# Designing a minibinder for a putative two-component system sensor kinase

The target is a putative two-component system sensor kinase from Pseudonocardiaceae.

Target sequence: MTGIARWLSAWDEWLPRLLRAPARGAAEHRRGLEQALHDDVAIGMAALTLKLDLIATSTVDPATGAEIDATRVALCRIIDDLRKVGTSIYPPVLVSAGLKPALGSVAESLDLRLRLDLPARDLGEDAKSRTGLLVADHLHTLCPGTFVTVRVRGRRFVRVRITAERPGEPGRHTHRAVLRCE

Starting binder: LPGFSREQERKIRRARRLLAERGVFGFHLFAEELVDILKMVKEGRSVEEIAEETLRRLDRRMRRSGRKRPYRR

Modelled complex:
Amino acid sequence: MTGIARWLSAWDEWLPRLLRAPARGAAEHRRGLEQALHDDVAIGMAALTLKLDLIATSTVDPATGAEIDATRVALCRIIDDLRKVGTSIYPPVLVSAGLKPALGSVAESLDLRLRLDLPARDLGEDAKSRTGLLVADHLHTLCPGTFVTVRVRGRRFVRVRITAERPGEPGRHTHRAVLRCE
Amino acid sequence: LPGFSREQERKIRRARRLLAERGVFGFHLFAEELVDILKMVKEGRSVEEIAEETLRRLDRRMRRSGRKRPYRR
């Protein structure tokens, strides 16, 4: 076990670090899952929360009322946690504001120091979505405090380079991807 | 949806769509906003009233936190 683990670790350091972006259909599916999470699941749980509020108004026993209130509070926390899970499935700022604000928001939430070097012209929707997911997924693998530079170039063949540097540690880790976009 | 009619469910969906047209998506809505939307549907508020009230409450929350909407930094 240990020898195999060391071998795999050394091998990873010598090979090009290539990332794979989701295909268009996979990116669209993830967007749909995030929407369903909010449209179906979160709303259903909010309806249960409201039902607990109504039950509490008809309860005269203070101990029972306190338990109902504690349950309602816990359910609200679960709804808010569900919202965070949804942002990990598909960064919704990507839809509402675009690649730069979306990756900035992801980096902030992960306590990363992000520098973006994006082309002056906007990417097409396919390139934006798939690049956004590719980069966001990789950022989720990094330790808090990591300094990250993301460079994106091209239009039909989008080239992505992600360079990560942990504070106080020598060395830089670079990952690359190429996406064929329409 | 527990405690809601099909008509009320359609109203919820339309209110959410109107909010999305105004730039407010699901991730902007915390438990409080979701529960408030449902309460307003039970009260018989119109889709437009629900959307406007939700926007007003969300704007107030953002101002208390000192933050702009995440996508407009």

Structures and outcomes here are all predicted, with no binding measurements behind them.

## Arg16Leu, Phe27Tyr, Ala31Val and Tyr71Arg

What happens when the starting binder takes these four changes together? Predicted affinity falls steeply. Leu16 cannot keep arginine's salt bridge to target Asp39, and Val31 may crowd target Cys76 and Ile79, where alanine fits. With no reliable bound structure, these remain inferences. The start stays the running best.

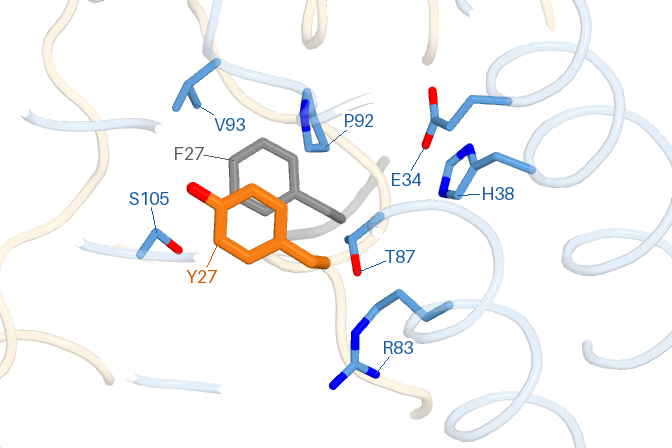
Phe27Tyr, with the old side chain gray and the new one orange, near target Glu34, His38, Arg83 and Pro92 in blue. These views use one predicted model apiece and draw its polar contacts as dashes; only those that persist from model to model count as bonds in the text.

## Leu1Gln and Leu38Phe

What if one binder leucine turns polar and another aromatic? The pair is predicted to be severely damaging. Both leucines cover target Ala47, with Leu1 also reaching target Ile43 and Leu38 target Ala46. Glutamine may be too polar for this patch, or phenylalanine too bulky, but the variant's placement is uncertain.

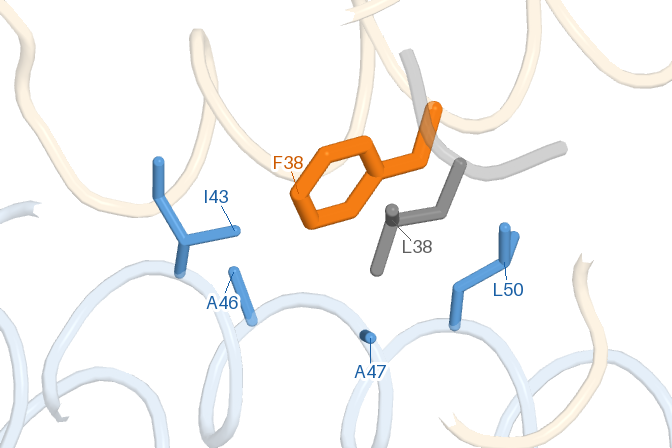
Leu38Phe beside target Ile43, Ala46, Ala47 and Leu50.

## Arg16Leu, Phe27Thr, Ala31Glu and Leu34Ala

How does the binder fare with two charges altered and two side chains shortened? By the model, it is far less likely to bind. No dependable complex emerges, though Glu31 would bring negative charge near target Asp80, and Ala34 would offer less hydrophobic surface to target Ala42, Ile43 and Ala46.

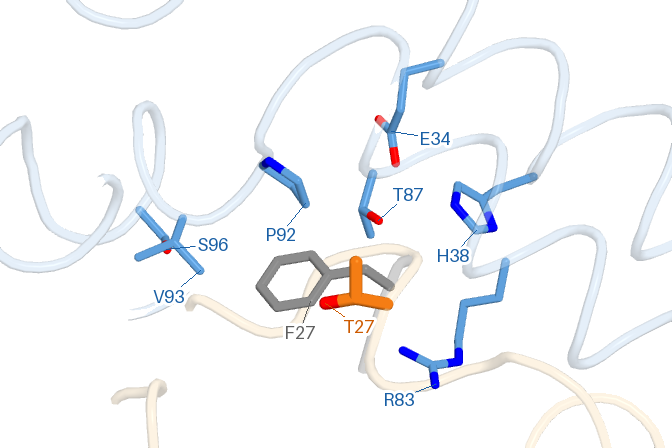
Phe27Thr, overlaid on the earlier design's pose, near target His38, Arg83 and Pro92.

## Pro2Ile and Pro70Trp

What comes of replacing two loop prolines with isoleucine and tryptophan? Predicted affinity rises, and this variant becomes the running best. Where Pro2 meets target Leu48, Ile2 also reaches target Ala47 and Lys51. Pro70 has no lasting partner, whereas Trp70 lies against target Val93 and Ala97. Both plausibly bury more nonpolar surface, but their contributions cannot be separated. Binder Phe27 also shifts from target Pro92 toward Glu34, Leu37 and Ala42.

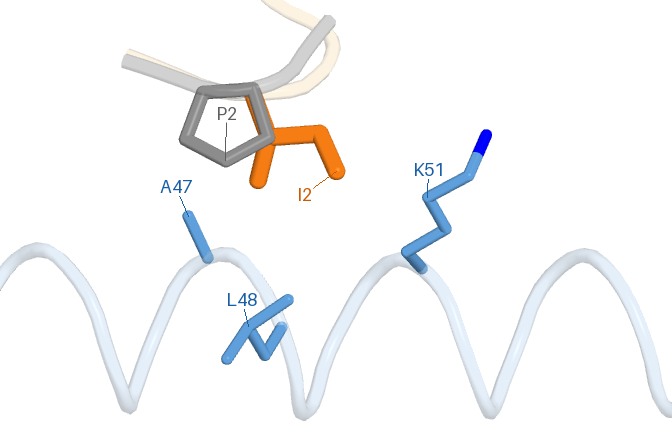
Pro2Ile with target Ala47, Leu48 and Lys51.

## Phe25Pro, Gly26Leu, Phe27Ser and His28Phe

And if four consecutive loop residues are rewritten? The combination is predicted to be strongly advantageous, and all four changes join the running best.

Binder position 25 moves from target Val95 and Ser96 to Pro92 and Val93. Leu26 trades glycine's backbone hydrogen bond with target His38 for hydrophobic contact with target Ile43. Ser27 gives up phenylalanine's broad footprint and backbone bond to target Arg83, but hydrogen-bonds to target Glu34 while staying against His38. Phe28 rests on target Val93, without histidine's hydrogen bonds to the target backbone.

The loop may fit better as a unit, perhaps stiffened by gaining proline and losing glycine. No single change can claim the credit.

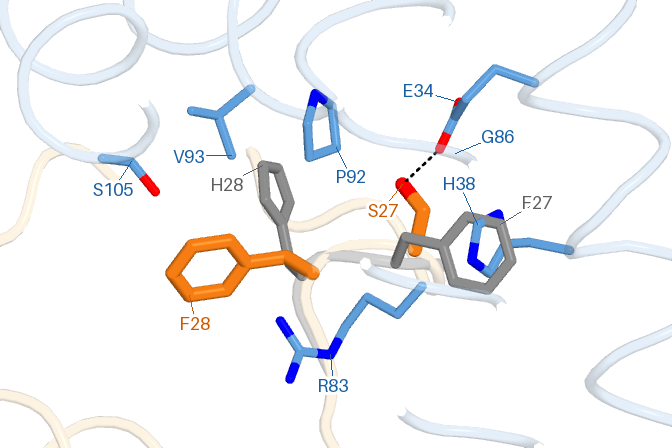
Phe27Ser and His28Phe among target Glu34, His38, Arg83, Pro92 and Val93.

## Pro25Phe, Phe30Ser, Ala31Val and Leu58Phe

Where does restoring Phe25 lead, alongside these other changes? To a large fall in predicted affinity. Phe25 leaves target Pro92 and Val93 for Val95, and Ser30 only grazes target Arg83, which the old ring lies against. Val31 keeps its hydrophobic neighbours but loses the backbone hydrogen bond to target Asp80. The salt bridge from binder Glu32 to target Arg72 also goes, suggesting a displaced helix. Position 58 stays off the interface.

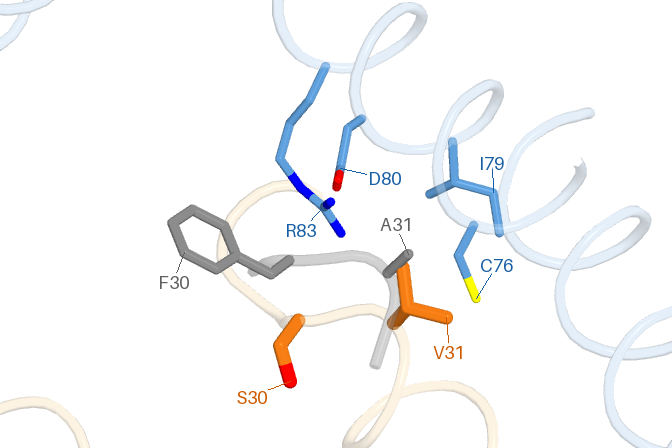
Ala31Val and Phe30Ser facing target Cys76, Ile79, Asp80 and Arg83.

## Leu29Glu, Phe30Gln, Leu34Ala and Arg67Val

What is the effect of exchanging three hydrophobic residues and an arginine? It is predicted to be very damaging, and no convincing binding mode appears. Val67 cannot reproduce arginine's salt bridge to target Glu108, while Gln30 removes the ring beside target Arg83. Either could matter, as could the lighter contacts of binder Leu29 and Leu34.

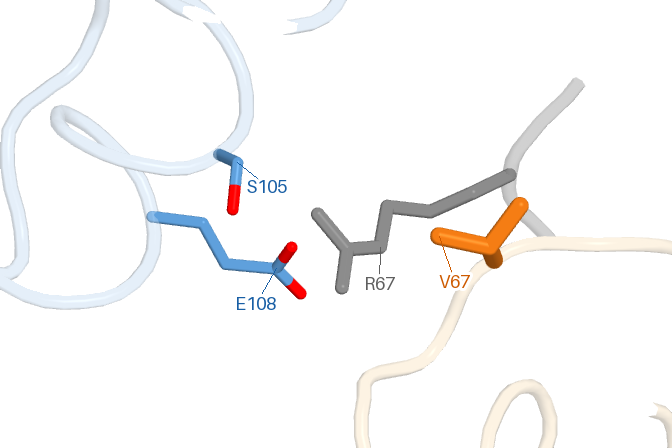
Arg67Val, overlaid on the earlier design's pose, near target Ser105 and Glu108.

## Ile2Pro, Glu9Gln, Ser27Phe and Arg67Gln

How do two reversions and two new glutamines compare with the running best? Predicted affinity falls. Pro2 no longer reaches target Lys51, and Phe27 touches more surface but forfeits the hydrogen bond to target Glu34. Gln67 turns the salt bridge with target Glu108 into a hydrogen bond, presumably a weaker link. Position 9 has no regular partner either way.

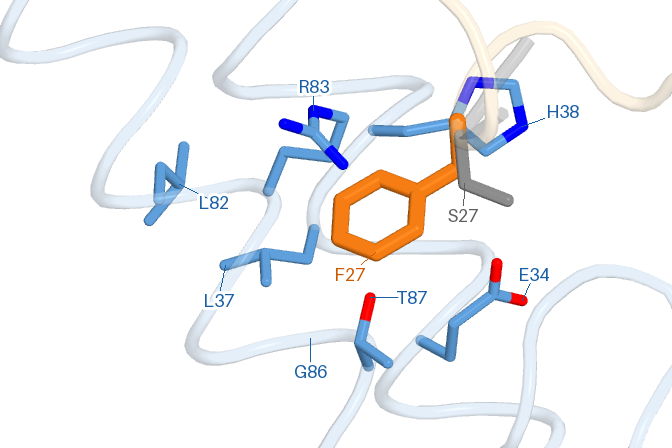
Ser27Phe amid target Glu34, His38, Arg83 and Gly86.

## Ile2Arg, Ser27Tyr, Ala31Val and Thr54Ile

What if four binder side chains all grow? The model finds binding much less likely and cannot place the variant reliably. Arg2 would bring positive charge toward target Lys51, Tyr27 might lose serine's bond to target Glu34, and Val31 might again disturb the bond to target Asp80. Binder Thr54 has no stable contact to lose.

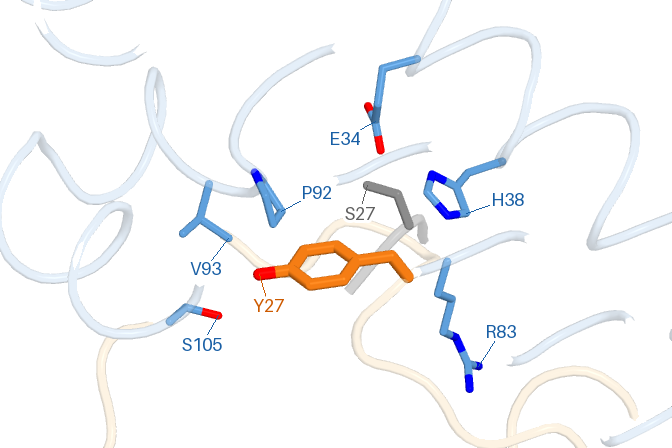
Ser27Tyr near target Glu34, His38, Arg83 and Pro92.

## Ile2Leu, Pro25Phe, Ser27Thr and Ala31Arg

How do two conservative swaps combine with two bolder ones? Predicted affinity drops sharply. Fitting arginine into alanine's place against target Cys76 and Ile79 looks difficult, and Phe25 may reshape the binder loop. Without a trustworthy structure, the cause stays open.

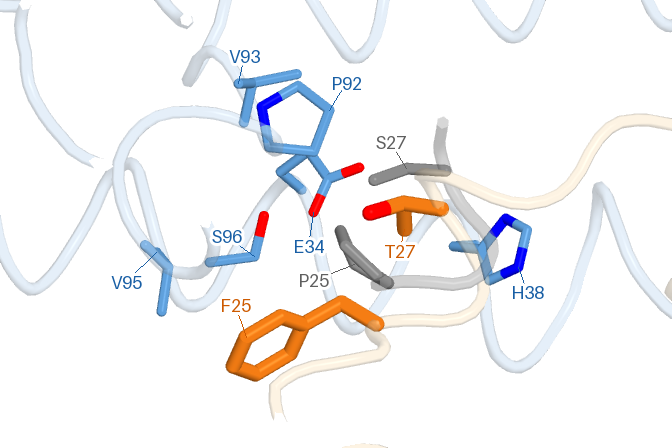
Ser27Thr and Pro25Phe with target Glu34, His38, Pro92 and Val95.

## Phe4Tyr and Leu34Ile

What do an added hydroxyl and a relocated methyl branch do? Together they are predicted to be highly damaging. Tyr4 keeps target Ala47 but loses target Leu50, which binder Val35 also leaves. Ile34 settles on target Ala46, whereas leucine also brushes target Ala42, Ile43 and Ile79. This hydrophobic face seems sensitive to exact shape or polarity.

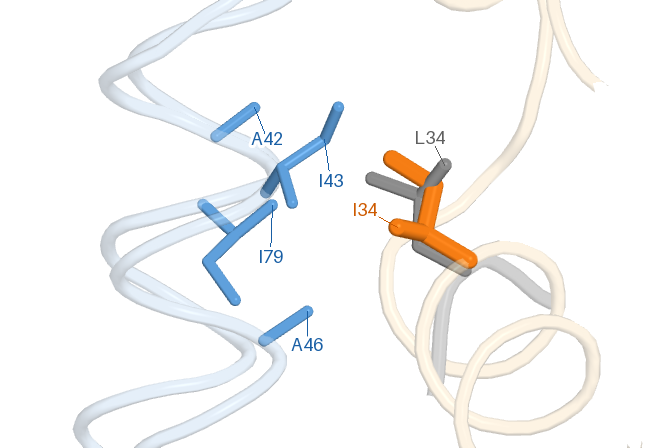
Leu34Ile beside target Ala42, Ile43, Ala46 and Ile79.

## Ile2Ser, Ser27Tyr, Phe28Glu and Phe30Ser

What follows when three nonpolar residues turn polar and Ser27 becomes tyrosine? Binding is far less likely, by the model. Ser2 only skims target Ala47 and Lys51, as Ser30 does target Asp80 and Arg83. Glu28 sets a charge against nonpolar target Pro92 and Val93, and Tyr27 lacks the hydrogen bond to target Glu34. Lost hydrophobic burial probably contributes, as may repulsion between binder Arg61 and target Arg83.

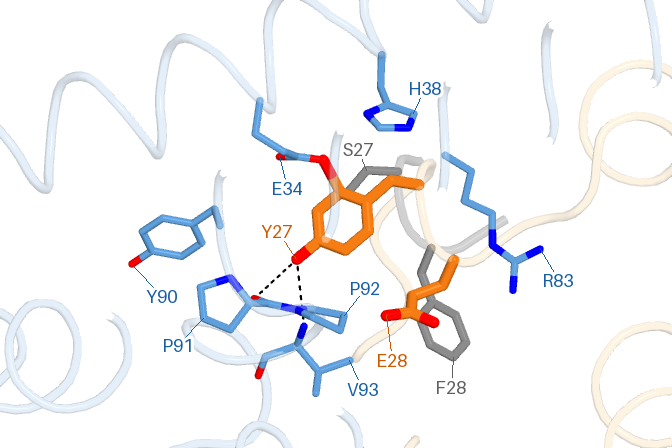
Ser27Tyr and Phe28Glu near target Glu34, His38, Pro92 and Val93.

## Arg16Tyr, Pro25Leu, Lys39Leu and Trp70Phe

What about removing two positive charges while changing two loop residues? The set is predicted to be damaging. Tyr16 exchanges the salt bridge with target Asp39 for contact with target Ile43. Phe70 only brushes target Ser96 and Ala97, where tryptophan spans Val93, Ala97 and Pro101. These losses seem likelier causes than Leu25, which retains target Pro92, or Leu39, which retains target Leu50.

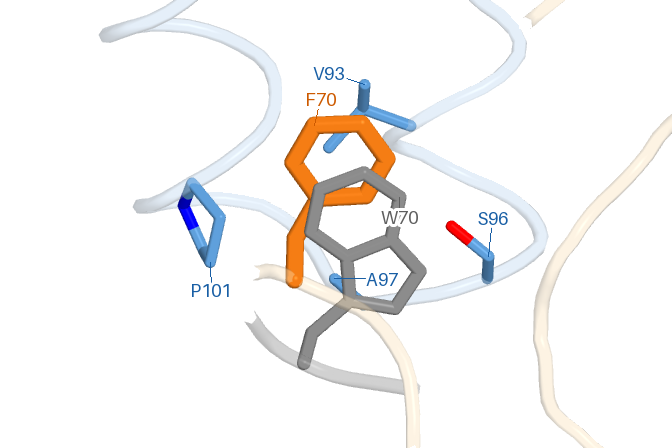
Trp70Phe with target Val93, Ser96, Ala97 and Pro101.

## Ser27Tyr and Trp70His

Which way do tyrosine at 27 and histidine at 70 move the design? Predicted affinity falls a long way. Tyr27 forms hydrogen bonds to target Arg83, Val93 and Ser96, but loses the one to Glu34, and binder Pro25 parts from target Val93. The smaller, more polar His70 scarcely reaches target Pro101. The new hydrogen bonds apparently do not repay these losses.

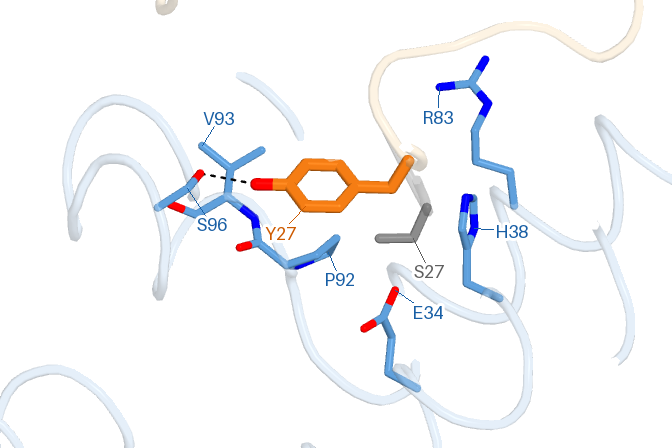
Ser27Tyr among target Glu34, His38, Arg83, Val93 and Ser96.

## Leu1Lys, Ile2Phe, Leu29Val and Leu38Tyr

How does the binder respond when four aliphatic residues are replaced? The result is predicted to be severely damaging. Lys1 abandons target Ile43 and Ala47, while Phe2 trades target Leu48 and Lys51 for Gly44. Tyr38 shifts from target Ala47 toward Ile43, and Val29 remains marginal at target Arg83. Binder Phe4 and Leu26 lose hydrophobic contacts too, suggesting that the disturbance spreads.

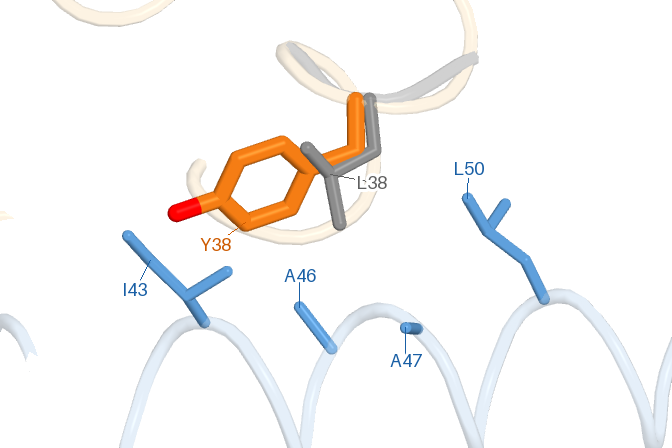
Leu38Tyr facing target Ile43, Ala46, Ala47 and Leu50.

## What this target wants from a binder

The best design overall carries Pro2Ile, Phe25Pro, Gly26Leu, Phe27Ser, His28Phe and Pro70Trp, and its predicted affinity is far above that of the start.

Final binder: LIGFSREQERKIRRARRLLAERGVPLSFLFAEELVDILKMVKEGRSVEEIAEETLRRLDRRMRRSGRKRWYRR

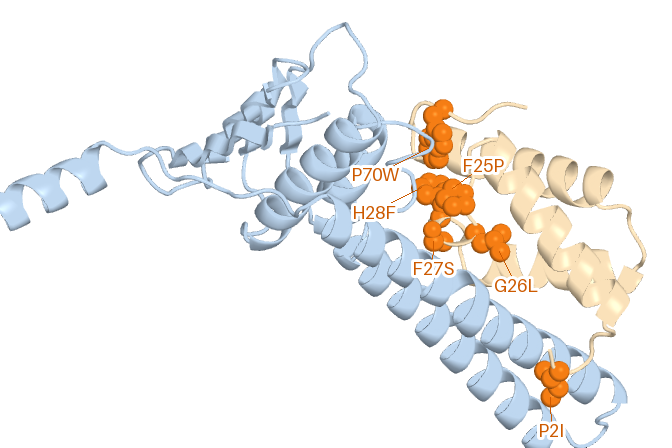
The final complex, with the target pale blue, the binder pale orange and side chains that differ from the start as orange spheres.

Every variant combines changes, so preferences at single positions are inferences. The predictions favor hydrophobic cover for the target helix from Ile43 to Lys51, supplied by binder Leu1, Ile2, Phe4, Leu26, Val35 and Leu38. They also favor nonpolar rings around target Val93: binder Pro25, Phe28 and the large Trp70. Binder Phe30 lies against target Arg83.

Small residues appear to suit two binder positions: Ser27, hydrogen-bonded to target Glu34, and Ala31, tucked against target Cys76 and Ile79 with its backbone bonded to Asp80. Complementary charges complete the interface, pairing binder Arg16, Glu32 and Arg67 with target Asp39, Arg72 and Glu108, respectively.

On the binder, the predictions argue against enlarging positions 27 or 31, shrinking Trp70, replacing Leu34, putting an aromatic ring at 38, making the hydrophobic contacts polar, or giving up the salt bridges.